A tryptophan, the first of an adjacent pair in a loop, was the most distinctive residue of this site on the flavodoxin-like domain-containing protein from Campylobacter ureolyticus. Nearby lay a second aromatic loop and a stretch of glycine and serines. The binder was a helical miniprotein of 68 residues. All structures and outcomes here came from computational prediction and assessment of the interface, and none was measured.

Target sequence: MTLVVYFSATGNTANLAKKISKITNGEIYEIKPKVPYIDKDLDWWDDKCRANTEMRENLRPEILGEIDISKFDTIFLGFPIWWYKAPVIINSFLEKYDFNGKIIIPFVTSGSSSYGDTNLALLNSCKGGILKNGVRFDVNISQNELEKWVKNSLNK

Starting binder: MTKEEKEEARKIAKKLLKKLAEEENLSVDDGFNLRVMLMKIIEESDSVEEAERRVKEAIKEFKKELHQ

This is the structural model for those sequences.
């Protein structure tokens, strides 16, 4: 069974996660920070904004709620790219669960920034799970290309 | 570089980045990523002149990617 997990600060990742959920007929789950991000927390210009501070200090923001992952064997994990890696709230999510016997497939959104060091930054947080090579989606990805990528990801 | 030279280079980079961000209406994630890339260039450079040259080149290349 397939789960689509995502964190979205500005909506782009949420839109893509919804499409993947429809393609896979997978259950969808939003990673919600206990304290929601507001505009000033995302002011990348401000070195001391919440997002920059969390990334620089390698923090673990608290997540609101939980999910039972026991029935899922494939997890699509979606997020924007911050500092050329996953926002550290993704590490918070991964560290809450045991992924033994599960495949984790990252997908990322960005304006034009590359996938970067994302897998390296997530590897130690995927307790027992198999972290696949993720992909950054082009803003212009077609429905057909997305479906092909999802199908290929499931046949691994 | 000295602490003062790094701060001078950071001021130059922040001015150029602010101009690019306003001209191109950068997404939040591209802002986070480009800013950290420019700061790394400054930390790795041996002079303000080298840092400024490399920052300008990085911004130019990023701008090309935005328009592809």
């Amino acid at each position: 069974m397939t789960l689509v997990v995502y964190f979205s600060a500005t909506g782009n990742t949420a839109n893509l996660a919804k499409k993947i959920s429809k393609i896979t007929n997978g259950e969808i789950y939003e990673i919600k920070p206990k304290v929601p991000y507001i505009d000033k927390d995302l002011d990348w210009w401000d070195d001391k904004c919440r997002a920059n501070t969390e990334m620089r200090e390698n923090l673990r923001p608290e997540i609101l709620g939980e999910i039972d992952i026991s029935k899922f064997d494939t997890i699509f994990l979606g997020f924007p790219i911050w500092w050329y890696k996953a926002p550290v709230i993704i590490n918070s999510f991964l560290e809450k669960y045991d992924f033994n016997g599960k495949i984790i497939i990252p997908f990322v959104t960005s304006g034009s920034s590359s996938y970067g060091d994302t897998n390296l930054a997530l590897l130690n947080s995927c307790k027992g799970g198999i972290l696949k090579n993720g992909v950054r989606f082009d803003v212009n990805i077609s429905q057909n290309e997305l479906e092909k990528w999802v199908k290929n990801s499931l046949n691994k | 570089m000295t602490k003062e030279e790094k701060e001078e280079a950071r001021k130059i980079a922040k001015k150029l980045l602010k101009k690019l961000a306003e001209e191109e209406n950068l997404s939040v994630d591209d802002g986070f990523n480009l800013r950290v890339m420019l700061m790394k260039i400054i930390e790795e450079s041996d002079s303000v002149e080298e840092a400024e040259r490399r920052v300008k080149e990085a911004i130019k290349e990023f701008k090309k990617e935005l328009h592809q």

At the start, the binder's first helix laid K14, L17, K18 and A21 against the target's tryptophan pair, W44 and W45. Its second helix brought D29, D30, F32, N33 and V36 to the target's W82 to Y84 loop and S110 to S113 stretch, while binder R35 formed a salt bridge with target D47. Each design was made by mutating the best binder so far, the incumbent, and was compared with it.

N33I, in the second helix, was predicted to impair binding severely. The asparagine had hydrogen-bonded to the backbone of target I81, W83 and Y84, and also to S113. The variant could not be placed with confidence, but an isoleucine side chain cannot form hydrogen bonds, which probably left those polar groups without a partner.

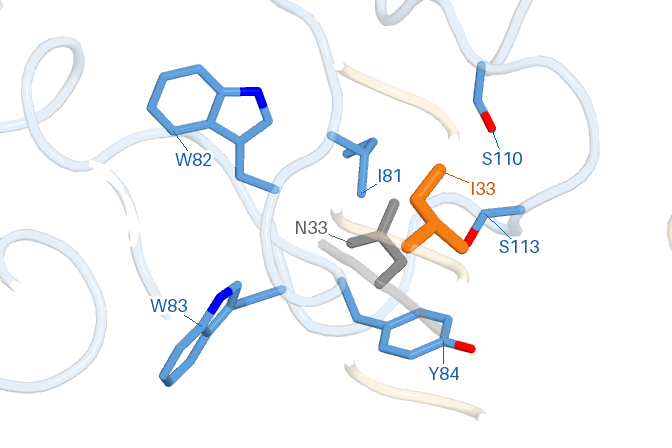
N33I, with the old side chain in gray, the new one in orange, and target residues including I81, W83, Y84 and S113 in blue. These views use one predicted model apiece and draw its polar contacts as dashes; the text follows the consensus of the predictions, so the two can differ.

N33Y also underperformed the incumbent in silico by a wide margin, and gave no reliable model of the complex. Tyrosine has a hydroxyl, but at the end of a large ring it was presumably ill placed to reach the backbone groups that the compact amide had engaged.

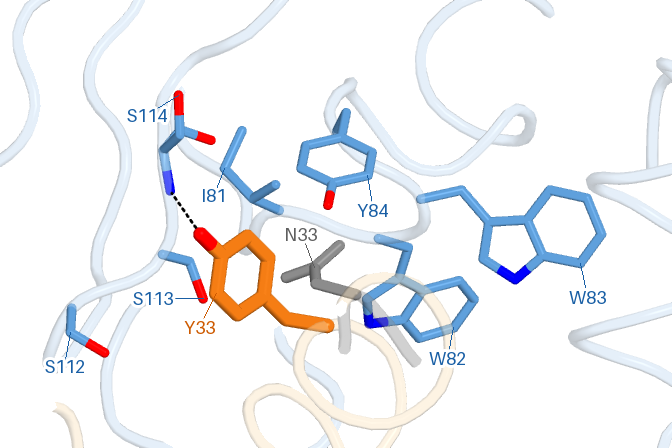
N33Y beside target I81 to Y84 and S112 to S114.

The combination of L26I, D30P and F32M was predicted to impair binding greatly. Binder L26, in the loop between the first two helices, had rested on target W44, D30 had hydrogen-bonded to target S112 and S113, and F32 had sat among target L42, W44, A51, N52 and W82. Losing either the carboxylate or the ring could have been costly, but with three mutations and an uncertain pose, the cause stayed open.

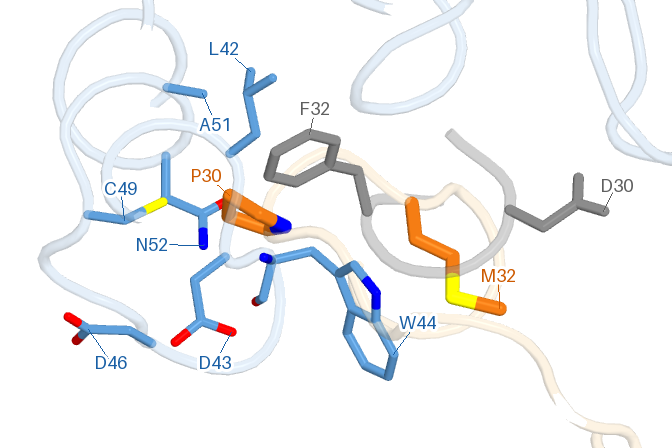
F32M and D30P laid onto the incumbent's pose, with target residues including L42, W44, A51 and N52.

A design carrying L26E, N33A and L34S underperformed badly in silico and found no convincing position on the target. Alanine removed the hydrogen-bonding amide, glutamate put a charge where leucine had met target W44, and serine replaced a leucine that only grazed target Y84. Given the earlier single mutations, N33A was the likeliest culprit, though it was not tested alone.

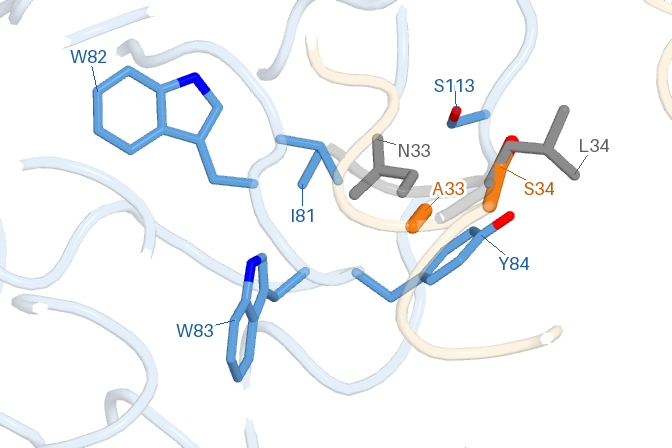
N33A and L34S superimposed on the incumbent's pose, near target I81 to Y84 and S113.

K18F, in the first helix, was predicted to improve binding, and this design became the incumbent. The lysine had lain against target W45 alone, whereas phenylalanine reached both W44 and W45, probably because its broad nonpolar face suited the indole rings. Elsewhere, binder V28 gained contact with target W44, and D29 with target P80 and W82, while L26 left target W44 and V36 left target Y84.

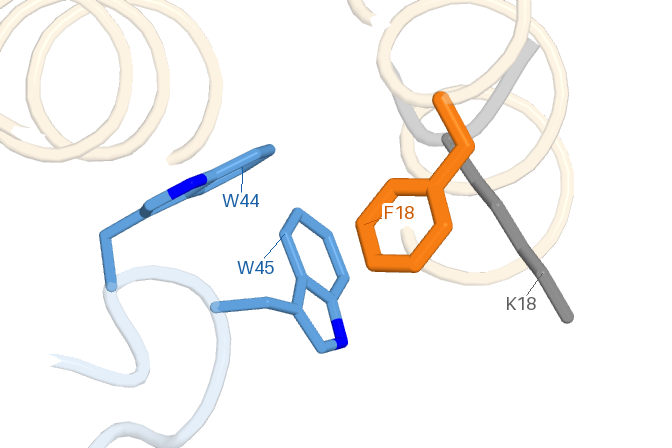
K18F next to target W44 and W45.

With F18L, the binder underperformed the new incumbent in silico, so F18 stayed. Leucine only brushed target W44 and no longer lay against W45, suggesting that a short, branched hydrophobic side chain lacked the reach. Binder D30 also lost a hydrogen bond to the backbone of target G111, although M37 picked up target Y84.

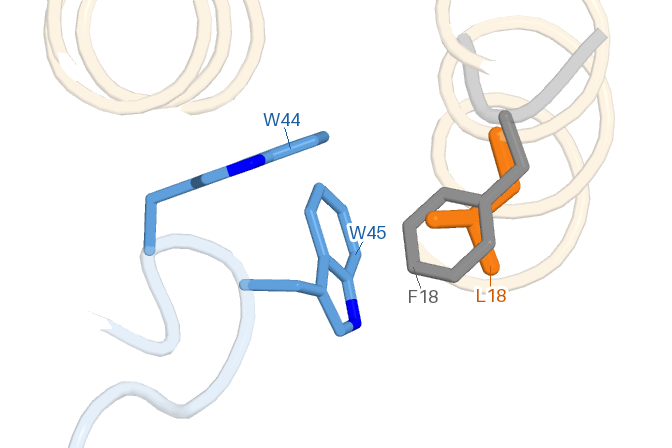
F18L next to target W44 and W45.

Together, V28I, F32Y and N33T were predicted to impair binding severely, and the pose became uncertain. Binder V28 and F32 had both contacted target W44, and both grew larger. Threonine kept position 33 polar but was probably too short to reproduce the asparagine's hydrogen bonds. These effects could not be separated.

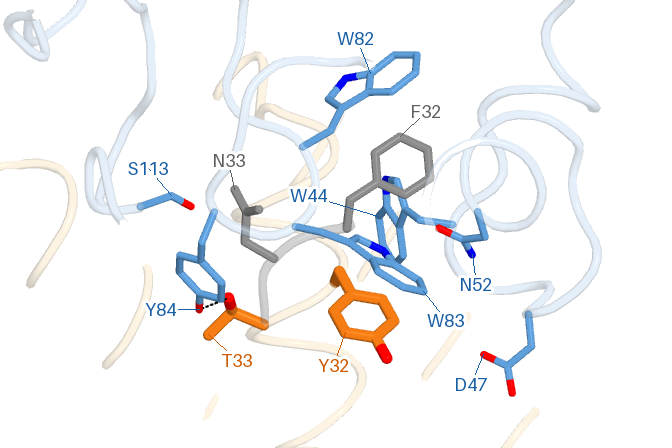
F32Y and N33T among target residues including W44, N52, W82, Y84 and S113.

R10V, F18L and F32Y gave a design that greatly underperformed in silico, with no trustworthy pose. Binder R10 had been at the very edge of target W45, and F18L alone had cost less than this. Suspicion therefore fell on F32Y, whose added hydroxyl may have fitted poorly among the target residues around the ring.

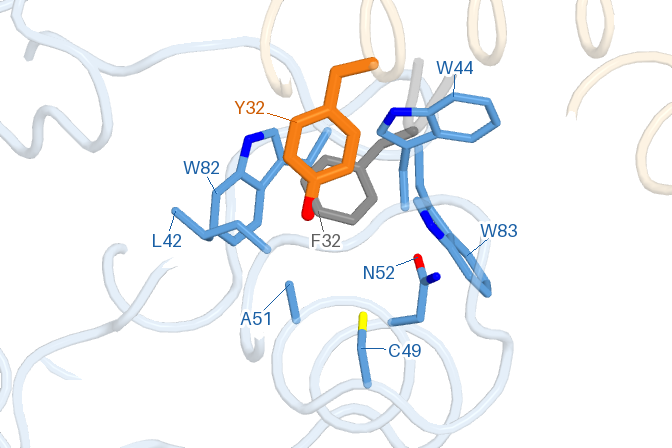
F32Y with target residues including L42, W44, A51, N52 and W82.

The set R10K, M37L and M39L outperformed the incumbent in silico, and all three were carried forward. The contacts did not explain the gain. Binder positions 10 and 37 stayed marginal to target W45 and Y84, respectively, L39 made less contact with W45 than methionine had, and D30 stopped packing against target G111.

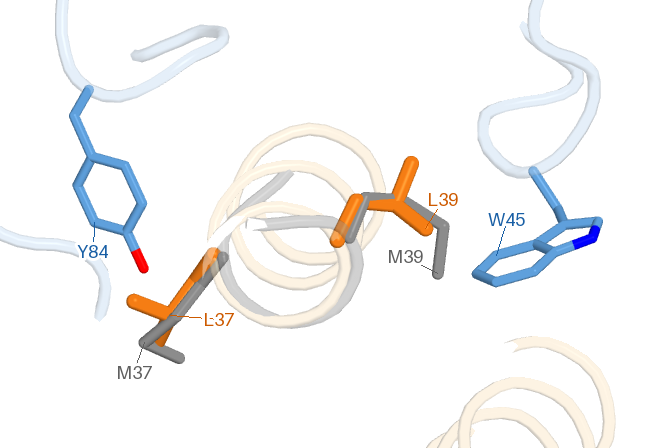
M39L and M37L with target W45 and Y84.

K14T, L17E and D29A were together predicted to impair binding sharply, leaving no dependable model of the complex. Binder K14 had lain along target W45, L17 had touched both of the paired tryptophans, and D29 had contacted target P80 and hydrogen-bonded to W82. A carboxylate against the indoles and the loss of that hydrogen bond were both plausible costs.

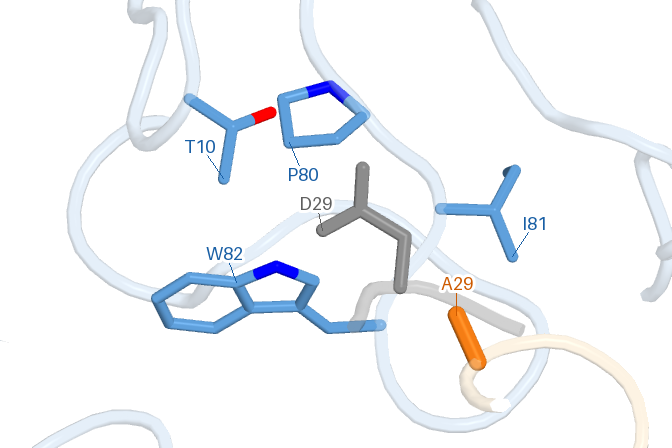
D29A with target T10, P80, I81 and W82.

F32T on its own underperformed heavily in silico. No reliable pose emerged, but the phenylalanine had occupied a pocket formed by target L42, W44, A51, N52 and W82, linking the two aromatic loops. A small, polar threonine would probably have left much of that space empty.

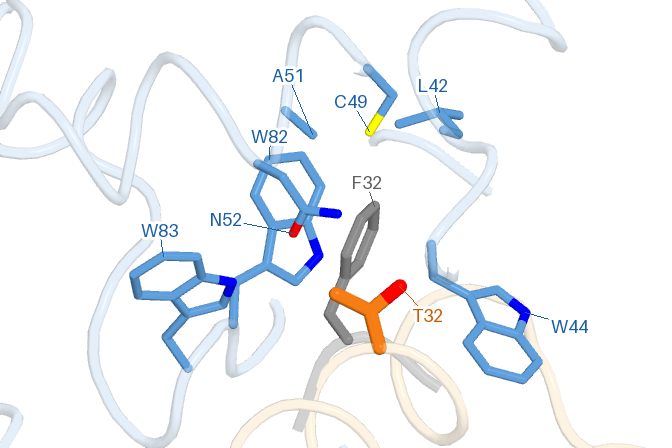
F32T laid onto the incumbent's pose, amid target residues including L42, W44, A51, N52 and W82.

G31Y, one position earlier in the second helix, was predicted to impair binding greatly, and the binder could not be placed with confidence. The glycine had made only glancing contact with target W44. There may have been no room for a ring without displacing that tryptophan or the binder's own helices.

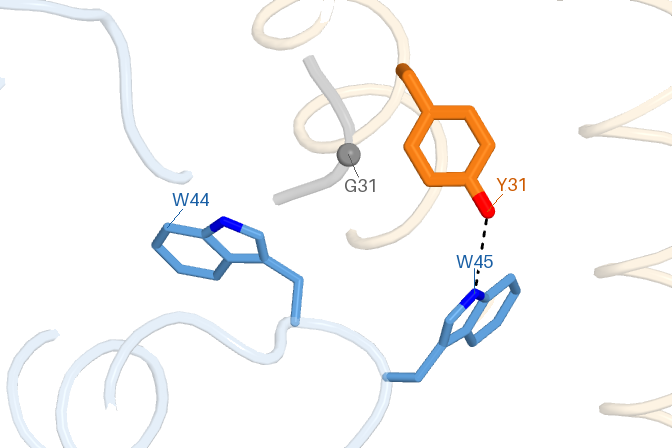
G31Y near target W44 and W45.

L17A, in the first helix, outperformed the incumbent in silico and took its place. Leucine had contacted target W44 and W45, and alanine kept only W44. Meanwhile binder L39 settled against W45 and D29 gained a hydrogen bond to target T10, although D30 lost one to target S113. A smaller, still nonpolar side chain may have let the helices seat better around the tryptophans.

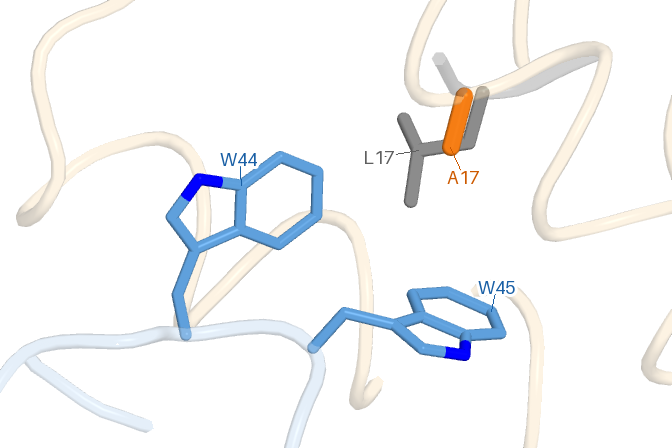
L17A beside target W44 and W45.

G31W underperformed the new incumbent in silico by a large margin, with no credible pose. Like tyrosine before it, tryptophan put a bulky ring where glycine had just skimmed target W44, which strengthened the inference that space there was tight.

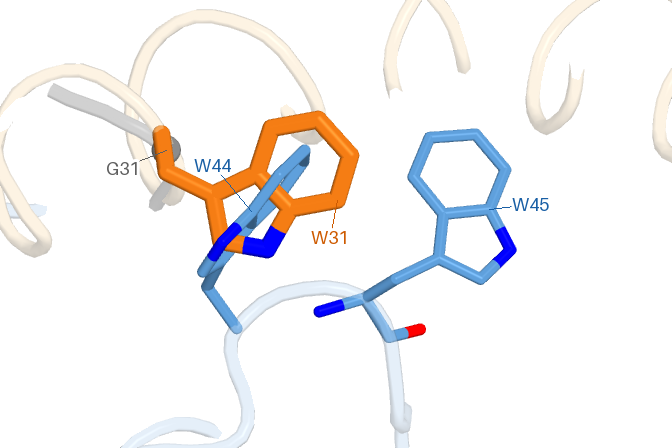
G31W superimposed on the incumbent's pose, with target W44 and W45.

K14H, F18M and E65D left predicted binding about unchanged, and the incumbent was kept. Histidine still lay on target W45, and aspartate, in the third helix, still met target S112. Methionine lost W45 but held W44, which binder L34 now also contacted. Reaching W44, as lysine and leucine had not done well, may have been what mattered at position 18, though the other mutations could have masked a cost.

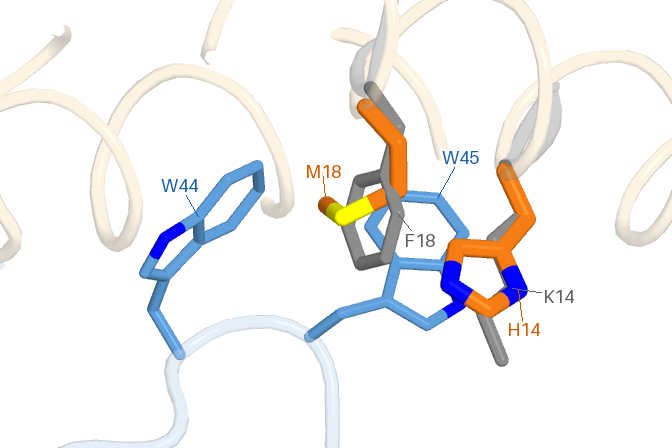
F18M and K14H against target W44 and W45.

K14L, F32Q and N33M were predicted to impair binding severely, and the pose was again unresolved. Besides altering a contact with target W45, this design put a polar amide in place of the pocket-filling ring and a nonpolar chain in place of the hydrogen-bonding amide. Either exchange might have been enough.

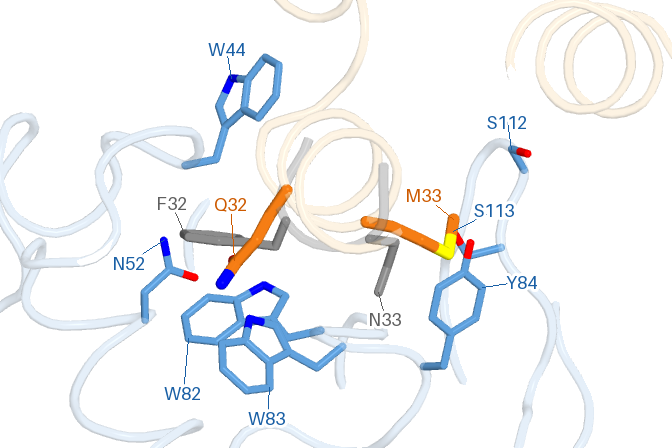
F32Q and N33M laid onto the incumbent's pose, with target residues including W44, N52, W82, Y84 and S113.

The best design overall was thus the one produced by L17A, carrying R10K, L17A, K18F, M37L and M39L. It far outperformed the starting binder in silico, and its interface was predicted with confidence.

Final binder: MTKEEKEEAKKIAKKLAFKLAEEENLSVDDGFNLRVLLLKIIEESDSVEEAERRVKEAIKEFKKELHQ

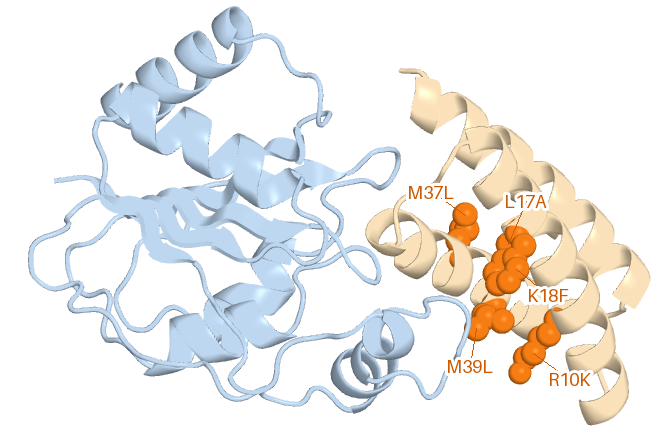
The whole final complex, with the target in pale blue, the binder in pale orange and the side chains that differ from the start as orange spheres.

For this target, the predictions favored a binder anchored by two neighbors on the second helix: phenylalanine at 32, in the pocket between target W44 and W82, and asparagine at 33, bonded to the backbone of target I81, W83 and Y84 and to S113. Every design that altered either fared far worse. Against the tryptophan pair, they favored a far-reaching nonpolar side chain at binder position 18, with phenylalanine the best supported, and alanine over leucine at 17.

Around that core, binder D29 hydrogen-bonded to target T10 and W82, D30 to the backbone of target G111, and R35 paired with target D47, while the third helix's F62, E65 and L66 covered target S112. None of these was mutated alone, and the lysine at 10 and leucines at 37 and 39 were favored only as a set. The predictions argued against bulky rings at 31, leucine in place of phenylalanine at 18 and, above all, giving up the phenyl ring at 32 or the small amide at 33.